Biochemist: The target is a bacterial glycine cleavage system H protein.

Its sequence is: MSVPTNLRYTEDHEWVKLEDGKAVIGITEFAQSELGDIVFVELPAVGDEIGAGESFGSVESVKTVSELYLPIAGKILEVNENLEDSPELVNESPYEQAWMVVVEPANEADVESLLTAEQYQEAIAE

The starting minibinder is: PSRRERIEAIQATLREEQAVLNRERRAIKERAESAGDWRRVRELRQMVLRKAAEFKFYHSLLQ

Computed backbone of the complex, before any changes:
């Protein structure tokens, strides 16, 4: 199970990449494997302001619908429109092509409180 | 075309059909007001699930 070392993680299996003061967010390889084949993705609107731990969207697999929770508070700057026509990218390329939102953090330092790759890897090993 | 190429072409078609169905589902959900609208959303979901299952079947033939 690949867990990129340059990202931060949540216990709900979202990843965060801090890049030029912006947070890029998606779900992990582990999450997509547990969900199964993704058939539908709903994402927020650009400009939405969402709190930490609040829902920013959902993914629907052949098994279930799962809510997506924002790891840190912020304003949605971008959404990945490719996931509307190609939700399977979440299964195929969770860390690259299937980024979900770009967020302007309310407080950039909040990213430092999230799990490191090592901490996340230990959490999913249990 | 080879057997692999024929299977991959079927898979590509299934992905295109899923995208079309999802686009229609999204458009209806956005403006849904009637019981008929919600019935159509459910129908589109089932059609997508069938396409996903067909894709998975054809994928298994490449393994």
């Amino acid at each position: 199970m690949s867990v990129p070392t340059n990202l931060r993680y949540t216990e709900d299996h979202e990843w965060v990449k801090l890049e030029d003061g912006k947070a890029v967010i998606g779900i992990t390889e582990f999450a997509q494997s547990e969900l199964g084949d993704i058939v539908f993705v709903e994402l927020p609107a650009v400009g939405d302001e969402i709190g930490a731990g609040e829902s920013f969207g959902s993914v629907e697999s052949v098994k279930t619908v799962s809510e997506l929770y924002l790891p840190i508070a912020g304003k949605i700057l971008e959404v990945n429109e490719n996931l509307e026509d190609s939700p399977e990218l979440v299964n195929e390329s969770p860390y690259e092509q299937a980024w979900m939102v770009v967020v302007e953090p309310a407080n950039e330092a909040d990213v430092e409180s999230l799990l490191t790759a090592e901490q996340y890897q230990e959490a999913i090993a249990e | 075309p080879s057997r692999r190429e024929r299977i991959e072409a079927i898979q590509a078609t299934l992905r295109e059909e899923q995208a079309v169905l999802n686009r229609e589902r999204r458009a209806i959900k956005e403006r849904a007001e009637s019981a008929g609208d919600w019935r159509r959303v459910r129908e589109l979901r089932q059609m997508v699930l069938r396409k996903a299952a067909e894709f998975k079947f054809y994928h298994s033939l490449l393994q």

Structural biologist: The structures and binding effects are all predicted rather than measured, and could be mistaken.

Biochemist: If the starting binder acquires Asn22 to Arg, which way would binding move?

Structural biologist: Downward, the prediction says. Asn22, on the binder's first helix, hydrogen-bonds to the backbone of target Val39 and rests against target Phe40. With the much longer arginine, no reliable bound arrangement emerges, so I can't say what replaces those contacts. The starting design remains the current lead.

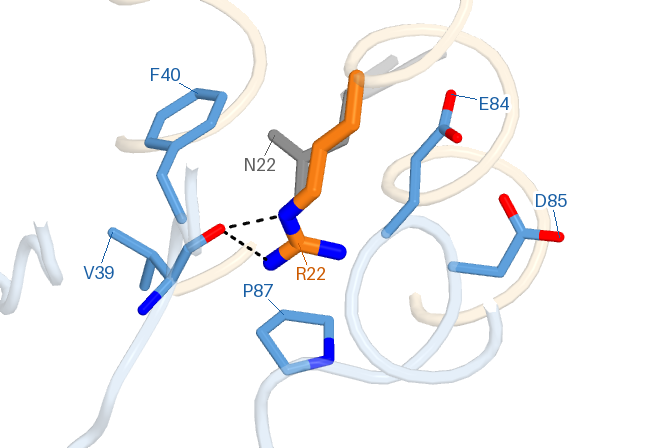
Binder Asn22 to Arg near target Val39, Phe40, Glu84, Asp85 and Pro87, with the old side chain gray, the new one orange and target residues blue. Here and below, any dashes link polar atoms that lie close in one sampled model; the discussion ignores those that don't recur across predictions.

Biochemist: Is Arg15 to Lys an upgrade over the current lead?

Structural biologist: No, it's a predicted downgrade. Arg15, on the first helix, lies against target Glu88 and forms a salt bridge with it. Lysine keeps the charge, but the variant's placement is uncertain. Arginine's longer reach and broad guanidinium group may matter here.

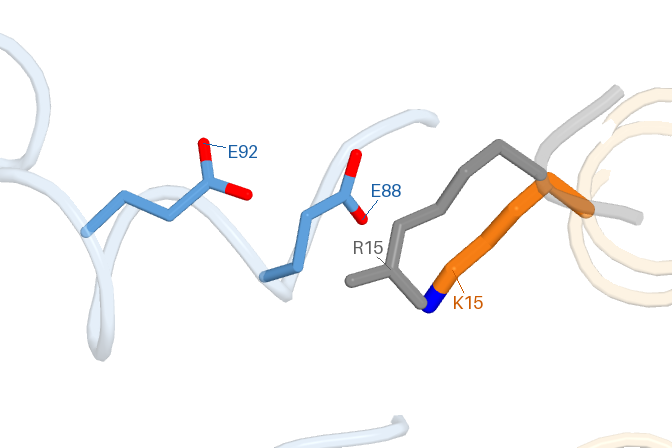
Binder Arg15 to Lys, with target Glu88 and Glu92.

Biochemist: Does the Arg25 to Asp variant still hold onto the target as well as before?

Structural biologist: No, it's expected to hold on far less well. Arg25, also on the first helix, leans on target Phe40 and pairs with target Glu60. The variant has no dependable bound structure, but a short, negative aspartate would presumably give up both contacts and repel that glutamate.

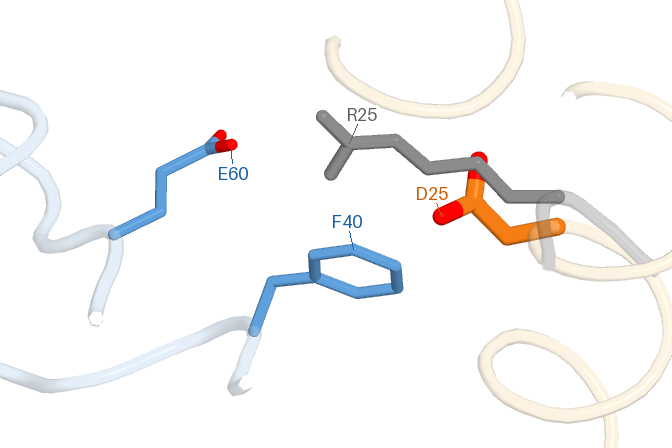
Binder Arg25 to Asp, laid onto the earlier design's pose, with target Phe40 and Glu60.

Biochemist: What verdict would you give Arg23 to Lys?

Structural biologist: Unfavourable; predicted binding goes down. Arg23 makes a salt bridge from the first helix to target Asp85. How the lysine variant sits is unclear, but I infer that positive charge alone isn't enough, and that the side chain's length or shape counts too.

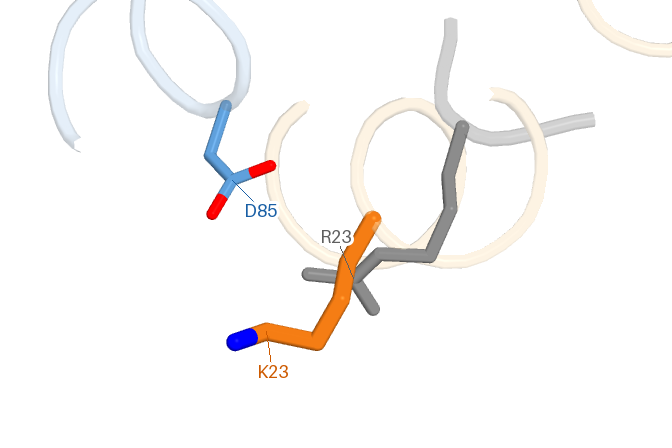
Binder Arg23 to Lys, with target Asp85.

Biochemist: True or false: with Leu49 to Trp, the binder no longer binds as well as the current lead.

Structural biologist: True, it's predicted to bind less well. Leu49, on the second helix, makes hydrophobic contact with target Val39 and Val62. Tryptophan is also hydrophobic but may be too bulky for that patch, though there is no trustworthy complex to confirm a clash.

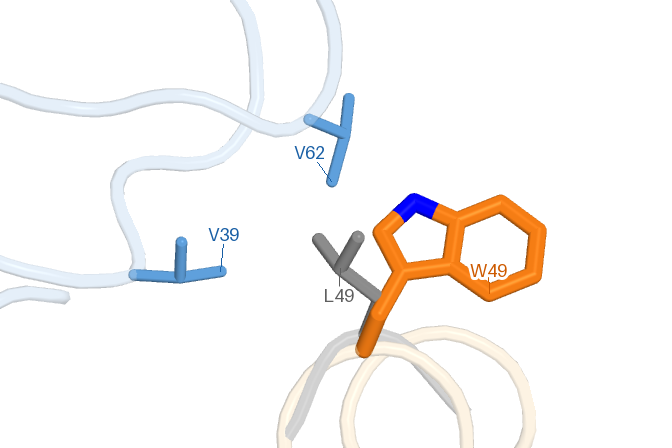
Binder Leu49 to Trp, laid onto the earlier design's pose, with target Val39 and Val62.

Biochemist: Suppose the current lead takes Arg25 to Tyr. Where does binding go?

Structural biologist: Down, according to the prediction, and the variant's position on the target is unresolved. A tyrosine ring could in principle lie against target Phe40, but it can't replace the salt bridge to target Glu60. Being neutral may explain why it costs less than aspartate.

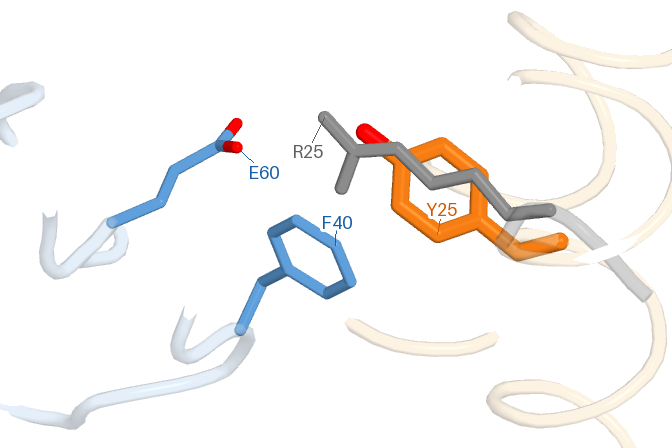
Binder Arg25 to Tyr, with target Phe40 and Glu60.

Biochemist: Would Lys29 to Tyr be an upgrade?

Structural biologist: No, it's computed to be a downgrade. Lys29, on the first helix, forms a salt bridge with target Glu42. The variant can't be placed reliably, but losing that charge pair is a plausible cause. The starting design is still the current lead.

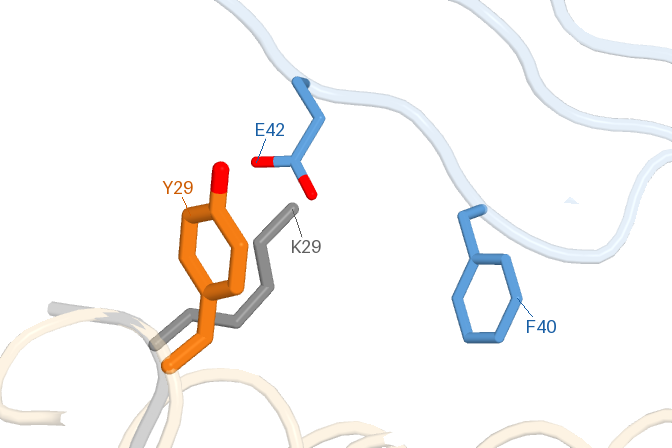
Binder Lys29 to Tyr, with target Phe40 and Glu42.

Biochemist: With the binder's own Arg42 swapped to Glu, does it hold on as well as before?

Structural biologist: Yes, and it's predicted to hold on far better. This second-helix position has no lasting contact with the target as either arginine or glutamate, so the contacts don't explain the gain. An acid among so many basic residues might steady the binder's helix, but that is speculation. This variant becomes the current lead.

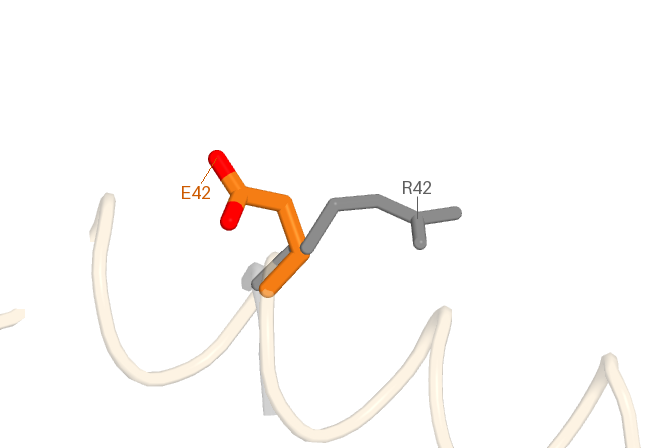
Binder Arg42 to Glu, with no target residue close enough to be drawn.

Biochemist: What's your verdict on Asn22 to Arg on top of that swap?

Structural biologist: Unfavourable; modelled binding drops, so Asn22 stays. Arginine keeps the hydrogen bond to the target's Val39 backbone, adds one to its Asp85 backbone, and lies against its Asp85 and Pro87 instead of Phe40.

Elsewhere, binder Arg26 gains a salt bridge to target Glu84, and binder Arg45 and Val48 meet target Phe40. But binder Arg25 loses its bridge to target Glu60, and Arg26 lets go of the target's Phe40 and Val41 backbone. Those losses may outweigh the gains in this design.

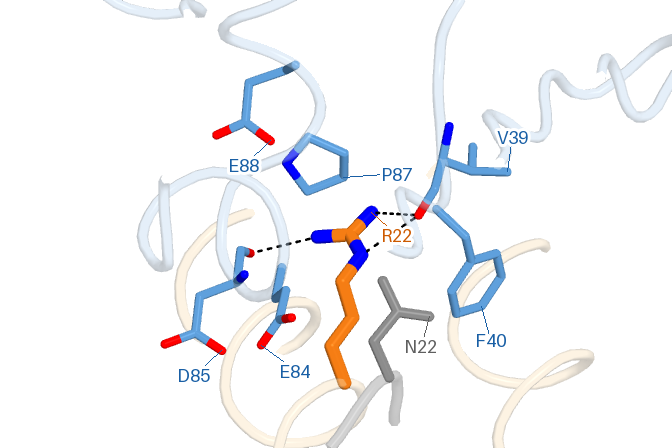
Binder Asn22 to Arg, with target Val39, Phe40, Glu84, Asp85, Pro87 and Glu88.

Biochemist: True or false: Ala52 to His leaves the binder weaker than the current lead.

Structural biologist: False; it's predicted to bind better. Ala52, on the second helix, only grazes target Val39 and Val62. Histidine settles against both valines and target Asp37, and hydrogen-bonds to that aspartate, although binder Val48 loses contact with target Val39. The ring probably fills spare room while offering a polar nitrogen to the acid. The current lead now carries both Arg42 to Glu and Ala52 to His.

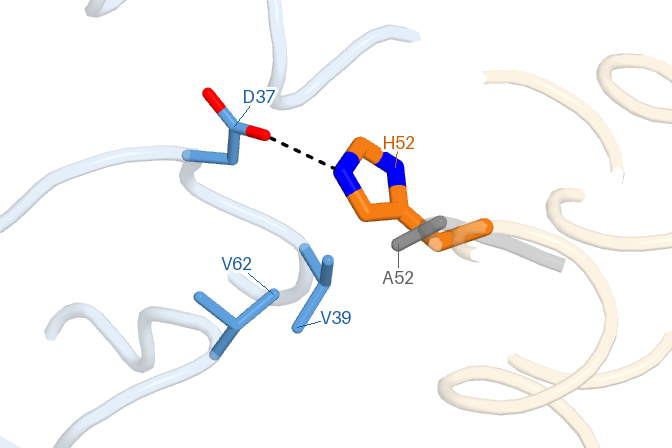
Binder Ala52 to His, with target Asp37, Val39 and Val62.

Biochemist: If that design acquires Lys56 to Met, which direction would binding move?

Structural biologist: The expected direction is downward, so lysine stays. In the current lead, Lys56 on the second helix forms a salt bridge with target Asp37, which uncharged methionine merely brushes. The first helix changes partners too. Binder Asn22 leaves target Val39 and Phe40 for target Asp85, and binder Arg25 trades target Glu60 for target Glu42. The lysine's bridge may help keep the whole binder aligned.

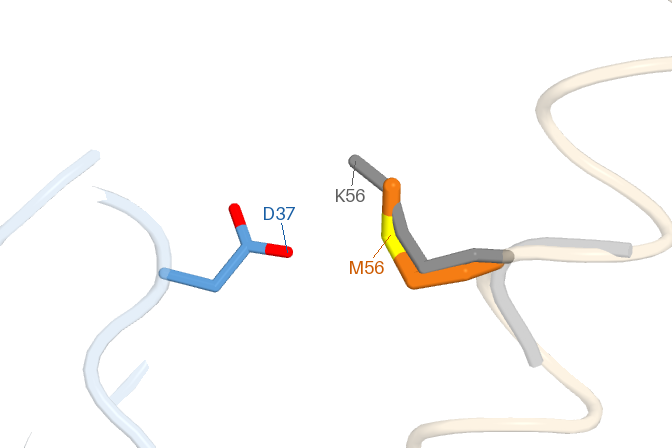
Binder Lys56 to Met, with target Asp37.

Biochemist: With His52 in the binder, is Asn22 to Arg an upgrade?

Structural biologist: No, it's a sideways move in predicted binding, and the current lead stands. Arginine again hydrogen-bonds to the target backbone at Val39 and Asp85 and touches its Asp85 and Pro87, this time keeping Phe40 as well. Binder Arg26 gains a bridge to target Glu84, and binder Arg45 and Val48 reach target Phe40.

In exchange, target Glu60 loses its bridge to binder Arg25 and its close packing with binder Arg45, while binder Arg26 comes off target Phe40. Arg26 does keep its hydrogen bond to target Val41, which may help the trade come out even here.

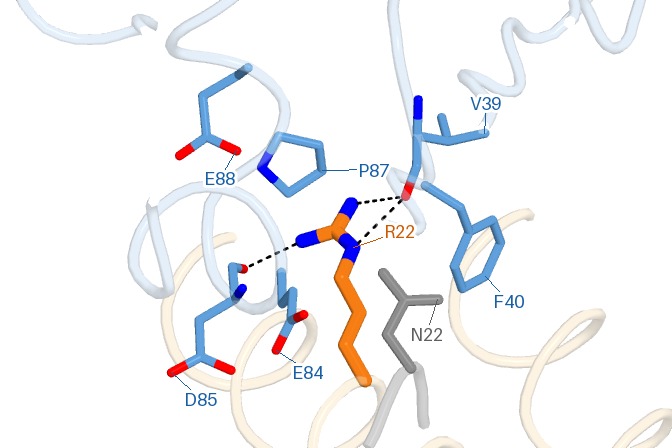
Binder Asn22 to Arg, with target Val39, Phe40, Glu84, Asp85, Pro87 and Glu88.

Biochemist: Does the Arg25 to Glu variant grip the target as well as the current lead?

Structural biologist: No, its predicted grip is far weaker, and no convincing complex emerges. Glutamate is longer than aspartate, yet it too would put a negative charge where arginine pairs with target Glu60. Together with tyrosine, the two acids suggest that removing this positive charge hurts and reversing it hurts much more.

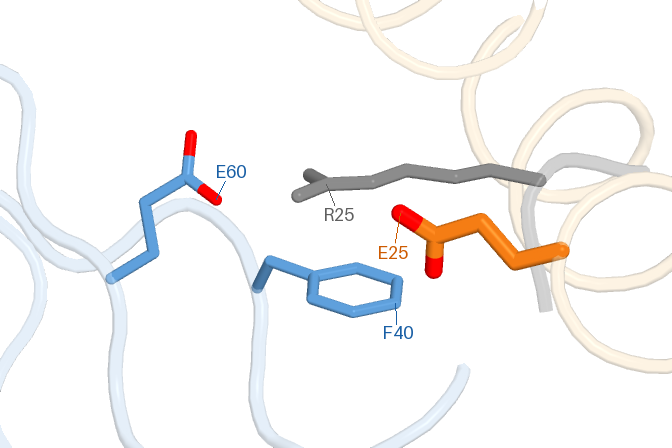
Binder Arg25 to Glu, laid onto the earlier design's pose, with target Phe40 and Glu60.

Biochemist: How would you judge Arg50 to Glu?

Structural biologist: Neutral; computed binding is about flat, and the swap isn't kept. Neither residue at this second-helix position engages the target consistently. Binder Leu49 picks up contact with target Val39, without evident benefit. So turning an arginine outside the interface into glutamate doesn't always help.

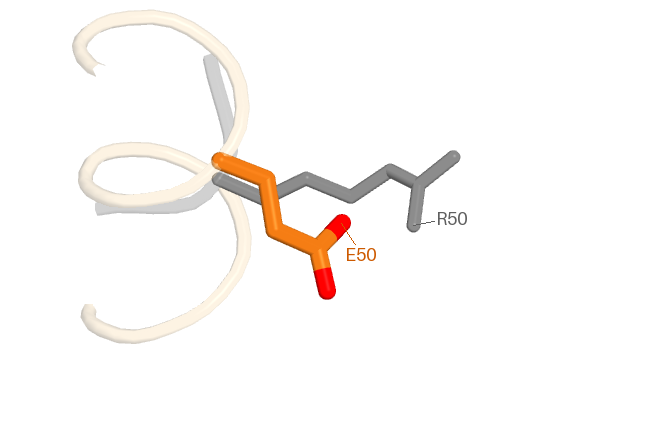
Binder Arg50 to Glu, with no target residue near enough to be drawn.

Biochemist: True or false: with Glu54 to Val, the binder falls behind the current lead.

Structural biologist: False; it's expected to bind about as well. The swap replaces an acid on the second helix with a small hydrophobic side chain, but neither has a steady partner on the target, which probably explains the indifference. The current lead is unchanged.

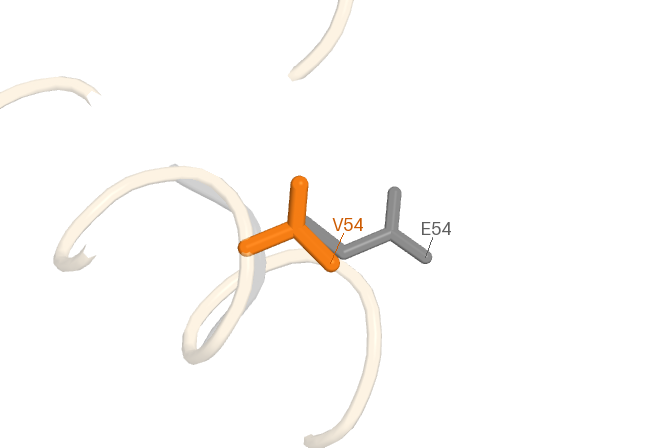
Binder Glu54 to Val, with no target residue close enough to be drawn.

Biochemist: Imagine the current lead with Thr13 to Ile. Which way does binding move?

Structural biologist: Probably nowhere; the prediction stays about level. Isoleucine removes a hydroxyl and adds hydrophobic bulk on the first helix, but like threonine it makes no persistent contact with the target. The swap isn't carried forward.

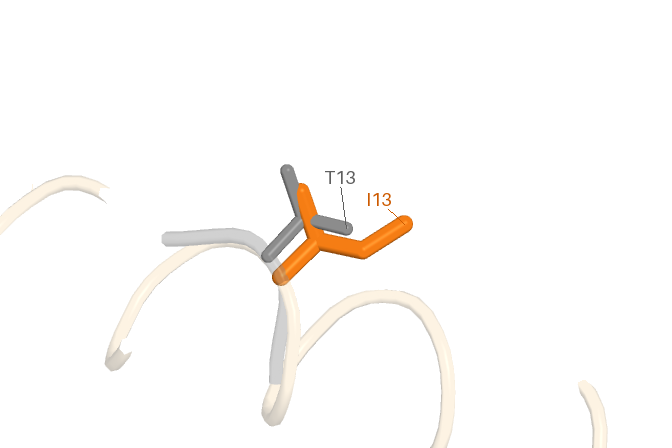
Binder Thr13 to Ile, with no target residue near enough to be drawn.

Biochemist: Is Asn22 to Trp an upgrade over the current lead?

Structural biologist: No, it's a large predicted downgrade, with no credible bound arrangement. Asparagine hydrogen-bonds to the backbone of target Val39, as does flexible arginine wherever it can be placed. A big, rigid indole may be unable to do that without crowding the area around target Phe40.

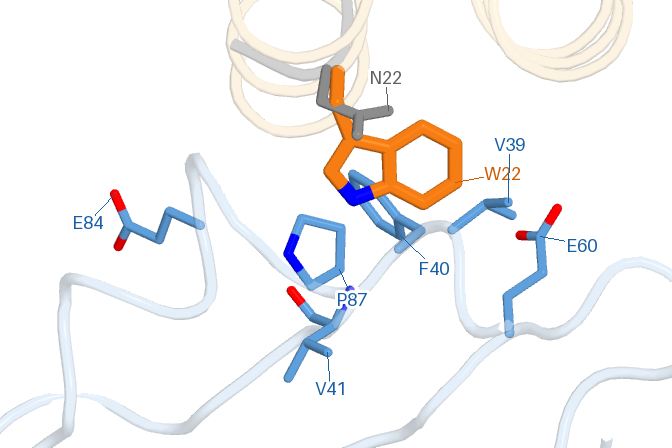
Binder Asn22 to Trp, laid onto the earlier design's pose, with target Val39, Phe40, Val41, Glu60, Glu84 and Pro87.

Biochemist: Which design comes out best overall?

Structural biologist: The one with Arg42 to Glu and Ala52 to His. It's predicted to bind far better than the start, and its interface is modelled with confidence.

Its sequence is: PSRRERIEAIQATLREEQAVLNRERRAIKERAESAGDWRRVEELRQMVLRKHAEFKFYHSLLQ

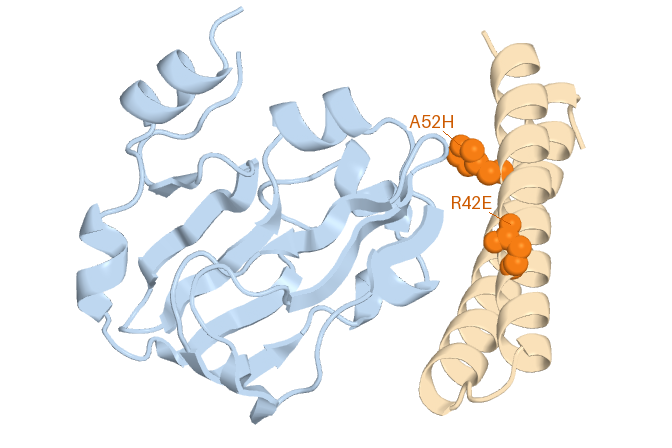
The whole final complex, with the target pale blue, the binder pale orange and the changed binder side chains, Glu42 and His52, as orange spheres.

Biochemist: So what does this target want from a binder?

Structural biologist: The predictions favor positive side chains facing its acids. On the first helix, binder Arg15, Arg23, Arg25 and Lys29 pair with target Glu88, Asp85, Glu60 and Glu42, respectively. On the second, binder Arg45 and Lys56 pair with target Glu60 and Asp37.

They also favor a close fit along the target's Val39 to Val41 strand, where binder Asn22 and Arg26 hydrogen-bond to the backbone and touch target Phe40. Nearby, a moderately sized leucine at binder position 49 suits target Val62, and histidine at 52 combines contact with both valines and a hydrogen bond to target Asp37. Glutamate is strongly favored at binder position 42, for reasons the contacts don't reveal, while positions 13, 50 and 54 tolerate the swaps tried.

In the binder, the predictions argue against lysine at 15 or 23, losing the positive charge at 25, 29 or 56, and tryptophan at 49. Arginine at 22 is at best neutral, and the swaps most to avoid are tryptophan at 22 and an acid at 25.